# Fitting a nanobody to ZapC

The surface this nanobody covers on ZapC, a cell division protein from Psychromonas, runs from an N-terminal loop across helices to neighbouring strands. It mixes hydrophobic side chains with acidic ones.

Target sequence: MDFMPKAEWQWVYDQQQGKLSVVDRDRTFPLVYQSNMLRLRESQKLSFTLEDVTRYIELFESPSLSHFEESLRCKIILHLIAIDSFHKPIMPKSWLFKSVEQPESNYANGELITLTTSGVPQSAKYMVLEQQDNFCLCMLFDEQHLFPNNKVFKQFQIIKVTTDKLKRCLAPQSQEWVSFQNAG

Starting nanobody: EVQLVESGGGVVQPGRSLRLSCAASGFIFSYAIMHWVRQAPGKGLEWIGYIAFADIIEYNPSLKSLVTISRDDSTNTLYLQMNSLRAEDTAIYYCAKLVFIGRFFGKKKKIDYWGKGTLVTVSS

Structure prediction before any mutation:
């Protein structure tokens, strides 16, 4: 109910703040993407179209996302739609990350992986959004990822890297997974 | 899984009215874009119209005065009301659910789900 699309949903871009949001009568769902990441240039309001609603609902019910809490699921989905509709193309930045010893070559959409900053022991979890050849588009899943020189990636920002930088997240002991499944 | 089952077809005399139903399951009905489509013998598919989220409705302009699309979200049922039926309205009538998924998570941009159809024969 609270995280389902409503007729009054709109994309709102505020040029002064460089921020994109989805807004309804009572709430604002801010996105992390700013003007330098978006193809939007002027403050504007855009319809949350029937196509956007359809995308939202199909992702909301999808096996890849249906196990997340609704608030997180909503945030992920709105960022995915915004990437598809408004995000500028990005170049690979594989040099920011440490190569793994035993690289793998096939990553599933929605899979969580770890990227480790080159030269420092800073790692974070990312969700694989798509793979084309040896390149993966990844979305930051953790709250942030710290880099040298006070550079900070924020949750839901995207980066493109080669597969030799990805380390699969192996679940440790699965007590939490069992409780999670049984609570459902 | 998505299931669509049409009903209400049959033989009907010209000038009469007929209401078709489509029972739907396996998805959140009120948010879906639901279409009616028909196929007359020996002809291609003809789009009749859709009903979507927030009761947005669009009709094929050539059929607009002859048909009404509605739905009941409490029973997950899509309806097609047809009036003043003519022999040329003889066709198999299908309900369909169209899905638009963006580029992510492996689904195609457009996925169609169709019922098996219900035959309407307009004949004296």
């Amino acid at each position: 109910m609270d995280f389902m699309p409503k007729a009054e949903w709109q994309w709102v871009y505020d040029q002064q703040q460089g921020k994109l949001s989805v807004v309804d009568r009572d709430r604002t769902f801010p996105l992390v993407y700013q003007s330098n990441m978006l193809r939007l240039r002027e403050s504007q309001k855009l319809s949350f179209t029937l196509e956007d609603v359809t995308r939202y609902i199909e992702l909301f019910e999808s096996p890849s996302l249906s196990h997340f809490e609704e608030s997180l699921r909503c945030k992920i989905i709105l960022h995915l739609i915004a990437i598809d509709s408004f995000h500028k193309p990005i170049m690979p930045k594989s040099w920011l990350f440490k190569s793994v010893e035993q690289p793998e070559s096939n990553y599933a959409n929605g899979e969580l992986i770890t990227l480790t900053t080159s030269g420092v022991p800073q790692s974070a979890k990312y969700m694989v959004l798509e793979q084309q050849d040896n390149f993966c588009l990844c979305m930051l899943f953790d709250e942030q990822h710290l880099f040298p020189n006070n550079k900070v990636f924020k949750q839901f920002q995207i980066i493109k890297v080669t597969t030799d930088k990805l380390k699969r997240c192996l679940a440790p002991q699965s007590q939490e997974w069992v409780s999670f499944q049984n609570a459902g | 899984e998505v299931q669509l089952v049409e009903s209400g077809g049959g033989v009907v005399q010209p000038g009469r009215s007929l209401r078709l139903s489509c029972a739907a399951s396996g998805f959140i009905f009120s948010y879906a874009i639901m279409h009616w489509v028909r196929q007359a013998p020996g002809k291609g598919l003809e789009w009749i119209g859709y009903i979507a989220f927030a009761d947005i409705i669009e009709y094929n302009p050539s059929l607009k005065s002859l048909v009404t699309i509605s739905r009941d979200d409490s029973t997950n049922t899509l309806y097609l009301q047809m009036n003043s039926l003519r022999a040329e309205d003889t066709a198999i009538y299908y309900c369909a659910k169209l899905v638009f998924i963006g580029r992510f998570f492996g689904k195609k941009k457009k996925i169609d789900y169709w019922g098996k159809g219900t035959l309407v024969t307009v004949s004296s």

Every structure here is predicted, and every verdict on binding is computed from those structures, not measured. Residues are numbered sequentially along each chain, without an antibody numbering scheme. Each step mutates the current lead, meaning the best design so far.

## 1. p.Phe53Asp and p.Arg103Val

Do p.Phe53Asp in CDR2 and p.Arg103Val in CDR3 loosen the binder's hold on the target?

Yes, the predicted hold is greatly reduced, and the starting design stays. Its Phe53 rests against target Pro5, Lys6, Ala7 and Val53, while its Arg103 forms a salt bridge with target Glu130. The variant cannot be placed reliably, so its contacts are unknown. Putting a charge on a largely nonpolar patch and removing an ion pair could both be costly.

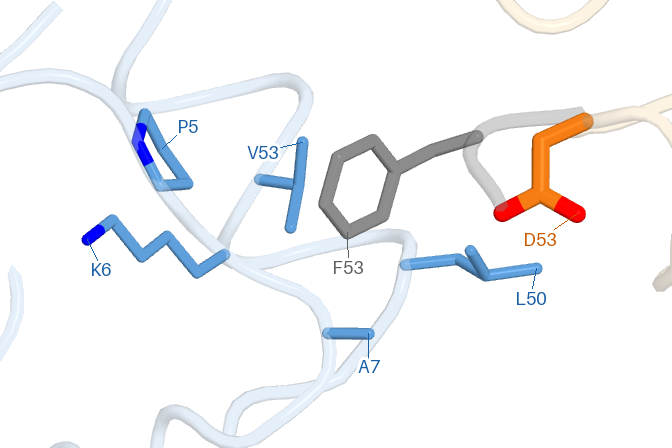
The p.Phe53Asp variant laid onto the earlier pose, with the old side chain gray, the new one orange and target Pro5, Lys6, Ala7, Leu50 and Val53 blue. These views use one predicted model apiece and draw its polar contacts as dashes; the discussion ignores those that don't recur across predictions.

## 2. p.Asp112Tyr

Suppose you are deciding whether to order the variant with p.Asp112Tyr in CDR3. Does it bind the target more or less tightly than the current lead?

More tightly; predicted binding improves, and this variant becomes the current lead. Neither residue at binder position 112 keeps steady contact with ZapC, so direct contacts do not explain the gain. Elsewhere, binder Ile33 now meets target Thr54, which may reflect an indirect adjustment.

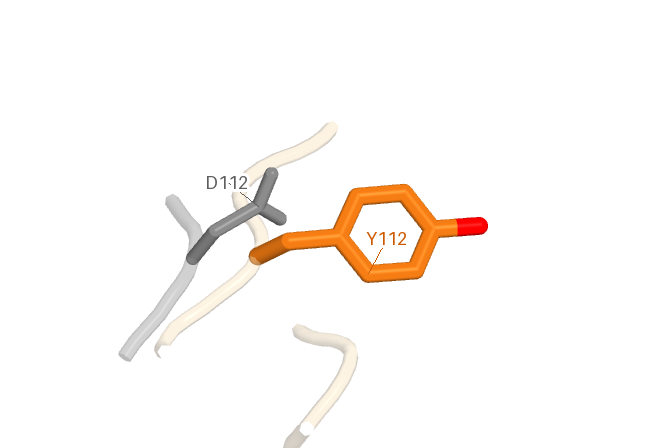
The p.Asp112Tyr site, with no target residue near enough to draw.

## 3. p.Ile56Tyr and p.Phe100Asn

How do p.Ile56Tyr in CDR2 and p.Phe100Asn in CDR3 affect recognition of the target?

Predicted recognition suffers badly, and both are dropped. Binder Tyr56 touches target Leu50, as isoleucine does. Binder Asn100 retains phenylalanine's contact with target Glu51 but lacks its backbone hydrogen bond to target Thr54. A small amide may be a poor substitute for a broad ring, though the two mutations are not separated.

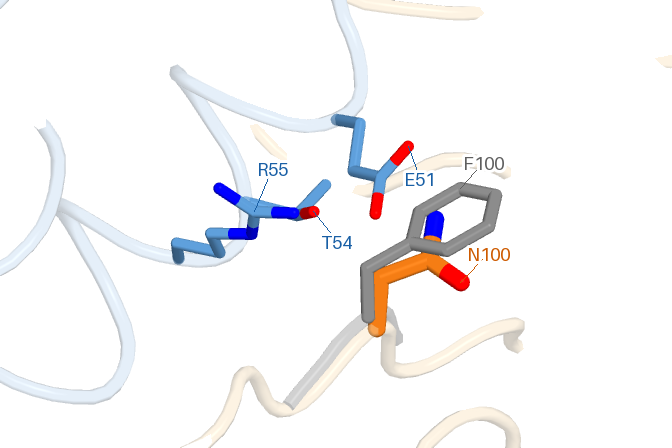
The p.Phe100Asn site beside target Glu51, Thr54 and Arg55.

## 4. p.Tyr31Glu

Following p.Tyr31Glu in CDR1, how does the binder compare with the current lead?

It is predicted to bind far worse, so tyrosine stays. Binder Tyr31 nestles among target Met4, Pro5, Val53 and Ile57 and hydrogen-bonds to that proline's backbone. Glutamate makes no lasting contact, and the binder adopts a different pose. This hydrophobic patch probably offers a carboxylate little in return for shedding its water.

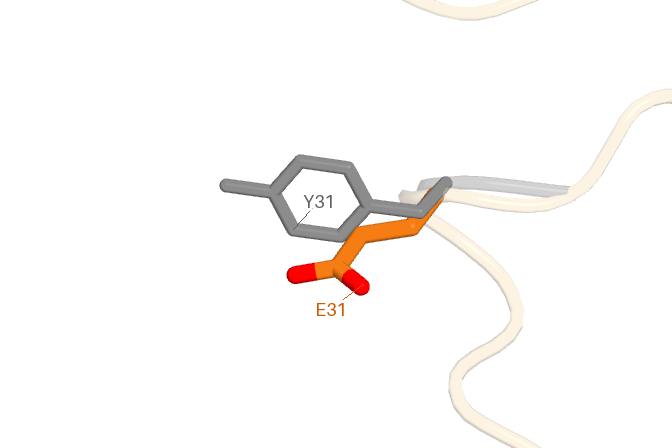
The p.Tyr31Glu site, with the old binder laid onto the new pose and no target residue near enough to draw.

## 5. p.Phe100Thr

Would p.Phe100Thr hurt the binder's grip?

Yes, the modelled grip weakens sharply, and the mutation is discarded. Binder Thr100 gives up phenylalanine's packing against target Glu51, and its backbone hydrogen bond goes to target Glu58 instead of Thr54. Binder Ile33 also leaves target Leu50 and Thr54. This single change suggests that a short side chain covers too little of the helix.

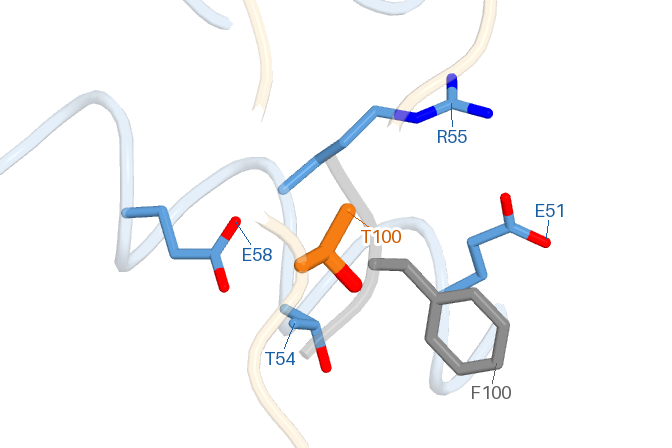
The p.Phe100Thr site beside target Glu51, Thr54, Arg55 and Glu58.

## 6. p.Phe100Arg and p.Phe104Tyr

Do p.Phe100Arg and p.Phe104Tyr, both in CDR3, reduce the hold on ZapC?

Yes, the computed hold falls steeply, and neither is kept. Binder Arg100 adds a salt bridge to the existing contact with target Glu51, but binder Val99 loses target Glu58. Binder Phe104 contacts target Leu80, Ile83, Leu129, Glu130 and Leu137; tyrosine trades the last two for target Asp84 and a backbone hydrogen bond to target Asn109. Its hydroxyl may suit this mostly hydrophobic pocket poorly, although either mutation could be responsible.

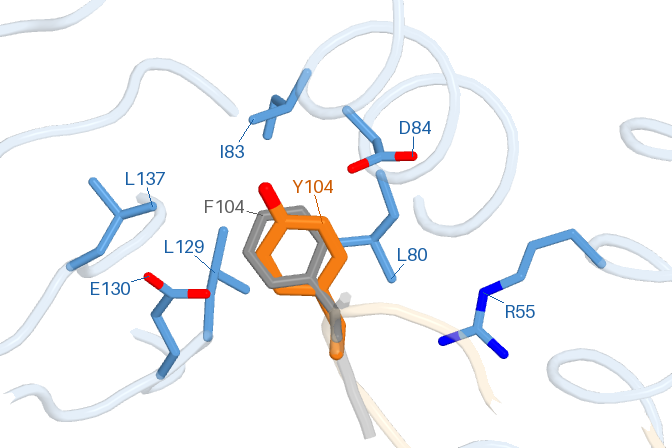
The p.Phe104Tyr site among target residues including Leu80, Ile83, Asp84 and Leu129.

## 7. p.Phe100Tyr and p.Arg103Ser

Does the variant with p.Phe100Tyr and p.Arg103Ser bind better or worse than the current lead?

Better; predicted binding improves, and both carry forward. Binder Tyr100 lies against target Glu51 and now Arg55, without the backbone bond to target Thr54. Binder Ser103 hydrogen-bonds to target Glu130, replacing arginine's salt bridge there and its contacts with target Asp84. Binder Phe104 gains contact with that aspartate and a backbone hydrogen bond to target Glu130. The smaller serine may let the loop settle, but this step alone cannot assign credit.

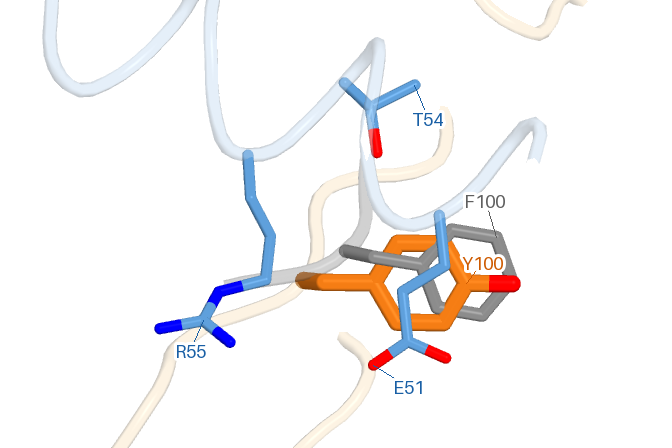
The p.Phe100Tyr site beside target Glu51, Thr54 and Arg55.

## 8. p.Val99Tyr and p.Ser103Val

What do p.Val99Tyr and p.Ser103Val in CDR3 do to recognition?

Modelled recognition suffers, so the current lead stands. Binder Tyr99 keeps valine's contact with target Glu58, but binder Val103 lacks serine's hydrogen bond to target Glu130 and only grazes target Asp84. The pose shifts, and binder Phe104 loses target Ile83, Glu130 and Leu137. Either the added bulk or the missing serine hydroxyl could unsettle the loop.

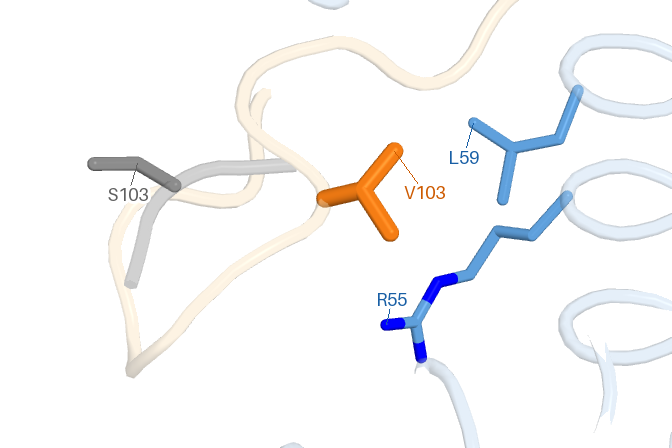
The p.Ser103Val site near target Arg55 and Leu59, with the old binder laid onto the new pose.

## 9. p.Tyr100Phe

After p.Tyr100Phe, how does binding compare with the current lead?

It is predicted to be comparable, and tyrosine is retained. Both rings lie against target Glu51 and Arg55, although binder Tyr50 loses target Leu50 in the variant. The hydroxyl therefore seems dispensable, which points to binder Ser103 as the likelier source of the gain in step 7.

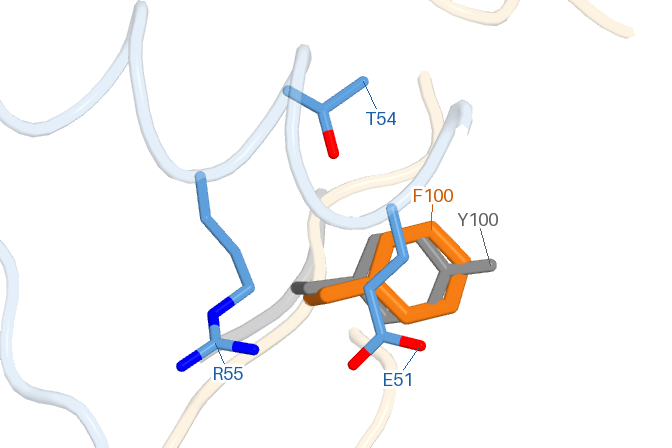
The p.Tyr100Phe site beside target Glu51, Thr54 and Arg55.

## 10. p.Ile56Leu and p.Phe104Met

Would p.Ile56Leu with p.Phe104Met hurt the grip?

Yes, binding is expected to weaken, and the pair is set aside. Binder Leu56 preserves the contact with target Leu50. Binder Met104 keeps target Leu80, Leu129 and the backbone bond to Glu130, but no longer reaches target Ile83, Asp84 or Leu137. A flexible chain probably fills the pocket less fully than a ring, though the leucine may also contribute.

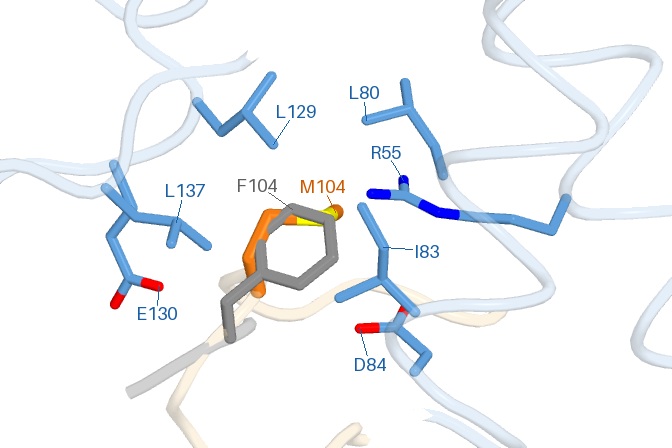
The p.Phe104Met site among target residues including Leu80, Ile83, Leu129 and Leu137.

## 11. p.Phe104Thr

Does p.Phe104Thr reduce the binder's hold?

Yes, the predicted hold is reduced, and phenylalanine stays. Binder Thr104 still touches target Ile83, Asp84 and Leu137 but loses Leu80, Leu129 and Glu130, its backbone bond moving to the aspartate. Binder Lys108 also loses a salt bridge with target Asp84. Threonine appears too small to span the pocket between helix and strands.

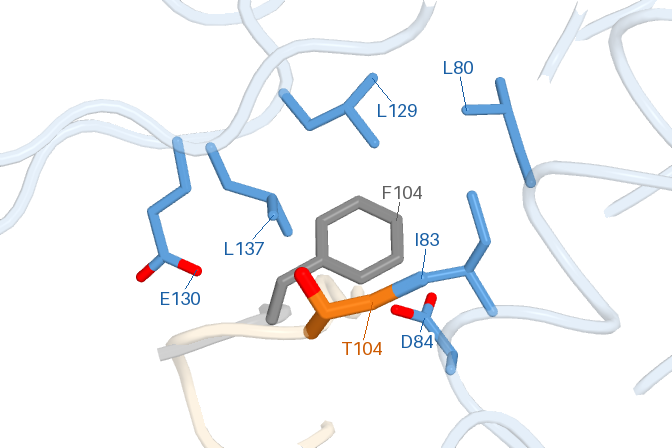
The p.Phe104Thr site among target Leu80, Ile83, Asp84, Leu129, Glu130 and Leu137.

## 12. p.Ile28Leu and p.Tyr50Arg

Is binding stronger or weaker with p.Ile28Leu in CDR1 and p.Tyr50Arg in CDR2?

Computed binding is much weaker, and neither carries forward. Binder Leu28 keeps isoleucine's contacts with target Ile57 and Glu61, whereas binder Arg50 merely brushes target Leu50, where tyrosine sits snugly. The pose shifts, and binder Ile33 loses that leucine too. A charge beside this hydrophobic spot is a plausible cause, but it is not tested alone.

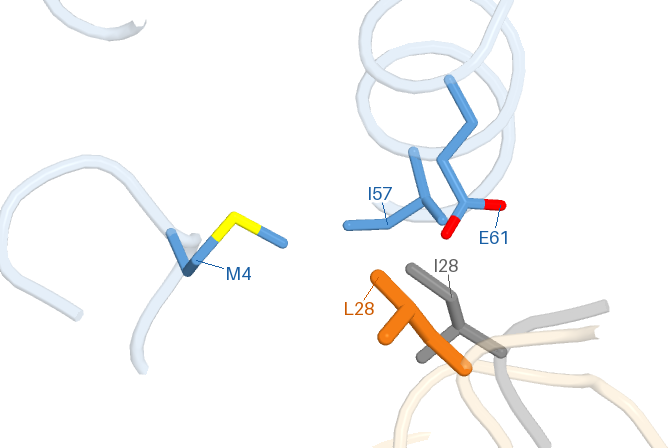
The p.Ile28Leu site beside target Met4, Ile57 and Glu61.

## 13. p.Val99Pro

What effect does p.Val99Pro have on recognition?

Predicted recognition suffers severely, so valine remains. Binder Val99 leans on target Glu58, which proline hardly reaches. In the shifted pose, binder Tyr100 moves from target Glu51 and Arg55 to Glu58, and binder Ser103 loses its bond to target Glu130. Proline restricts the backbone and lacks an amide hydrogen, so it may distort CDR3.

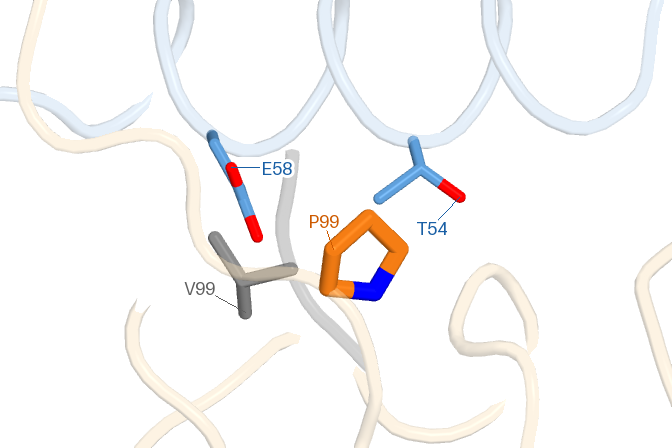
The p.Val99Pro site beside target Thr54 and Glu58.

## 14. p.Val99Pro and p.Ser103Arg

Following p.Val99Pro and p.Ser103Arg together, how does the binder compare with the current lead?

It is modelled to bind far worse, and the pair is dropped. Binder Arg103 replaces serine's hydrogen bond with a salt bridge to target Glu130 and touches target Asp84. Yet binder Pro99 again scarcely meets target Glu58, the pose shifts, and binder Phe104 loses its backbone bond to target Glu130. The ion pair apparently cannot offset the proline.

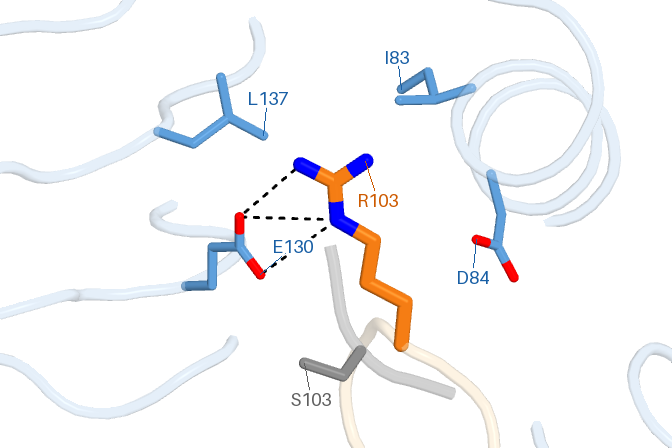
The p.Ser103Arg site near target Ile83, Asp84, Glu130 and Leu137.

## 15. p.Gly102Leu and p.Ser103Arg

Would p.Gly102Leu and p.Ser103Arg in CDR3 hurt the grip?

No, they improve the predicted grip, and this variant becomes the current lead. Binder Gly102 only skims target Arg55, whereas leucine fits against target Arg55, Leu59, Leu80 and Asp84. Binder Arg103 pairs with target Glu176 in place of serine's bond to target Glu130. Binder Ile101 and Tyr113 also reach target Val178 and Gln181, respectively. Filling empty space and engaging the target's C-terminal tail could both help, and neither mutation is isolated.

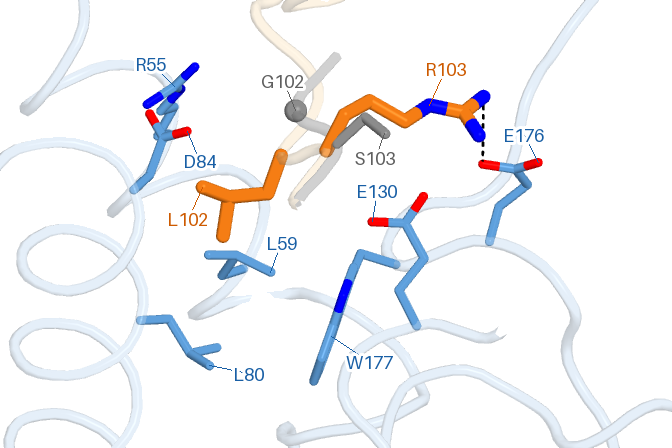
The p.Gly102Leu and p.Ser103Arg sites among target residues including Arg55, Leu59, Leu80, Asp84 and Glu176.

## 16. p.Phe104Val and p.Tyr112Phe

Do p.Phe104Val and p.Tyr112Phe loosen the hold on the target?

Yes, the modelled hold is much reduced, and both are discarded. Binder Val104 keeps target Glu130 and Leu137 but loses Leu80, Ile83, Asp84 and Leu129. Binder Phe112 lacks tyrosine's glancing contact with target Ala183, and binder Arg103 and Tyr113 lose their partners in the tail. An underfilled pocket would agree with step 11, though the lost hydroxyl may matter too.

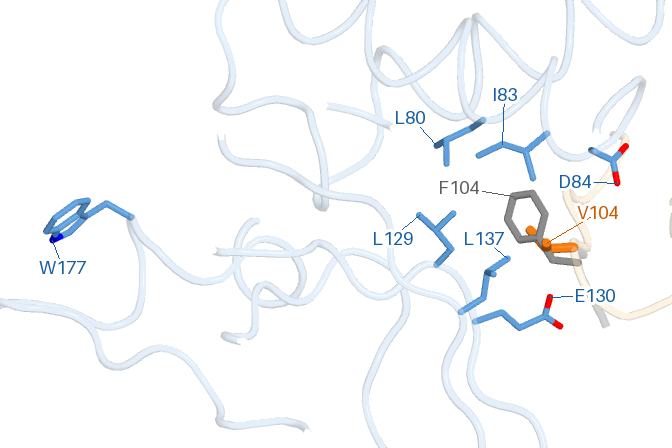
The p.Phe104Val site among target residues including Leu80, Ile83, Glu130 and Leu137.

## 17. p.Phe53Val

Does the p.Phe53Val variant bind better or worse than the current lead?

Far worse; predicted binding drops, and the current lead stands. Binder Phe53 covers target Lys6, Ala7 and Val53, while its replacement only just reaches target Leu50. Elsewhere, binder Phe105 gains target Phe135, and binder Ile101 loses target Val178. Hydrophobicity alone seems insufficient here without the ring's reach.

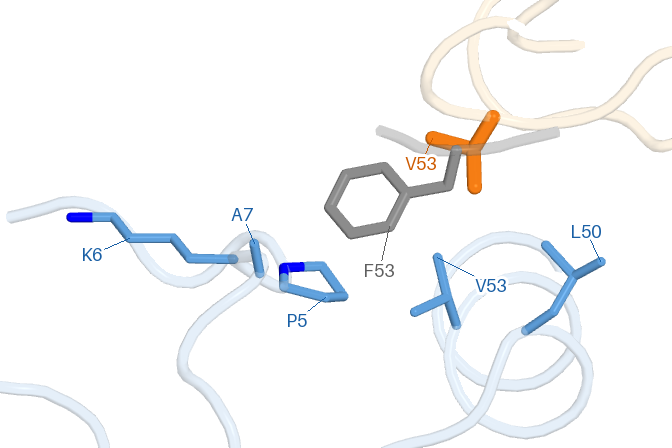
The binder's p.Phe53Val site beside target Pro5, Lys6, Ala7, Leu50 and Val53.

## What ZapC wants from a binder

The best design comes from step 15 and is predicted to bind far better than the start, with a confidently modelled interface. It carries p.Phe100Tyr, p.Gly102Leu and p.Asp112Tyr, with binder position 103 back at arginine.

Final nanobody: EVQLVESGGGVVQPGRSLRLSCAASGFIFSYAIMHWVRQAPGKGLEWIGYIAFADIIEYNPSLKSLVTISRDDSTNTLYLQMNSLRAEDTAIYYCAKLVYILRFFGKKKKIYYWGKGTLVTVSS

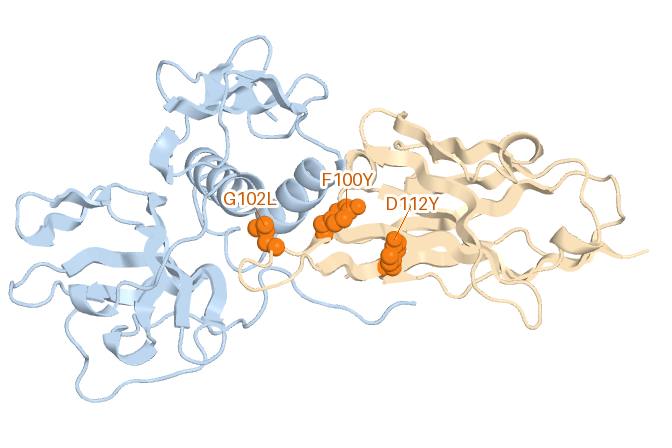
The whole final complex, with the target pale blue, the binder pale orange and side chains that differ from the start as orange spheres.

The predictions favor aromatic side chains at four binder positions. Tyr31 and Phe53 cover the target's N-terminal loop and adjoining helix, tyrosine or phenylalanine at 100 lies along target Glu51 and Arg55, and binder Phe104 spans the pocket lined by target Leu80, Ile83, Leu129 and Leu137.

Around these anchors, they favor valine at binder position 99, tyrosine over aspartate at 112, and leucine at 102 together with arginine at 103. Serine also serves at 103 alongside glycine at 102, suggesting a preference for a polar group that can reach a target glutamate.

They disfavor shrinking the aromatic anchors or putting proline at binder position 99. Charges facing hydrophobic patches also fare poorly in the models, most clearly at binder position 31 and, on evidence from paired mutations only, at 50 and 53.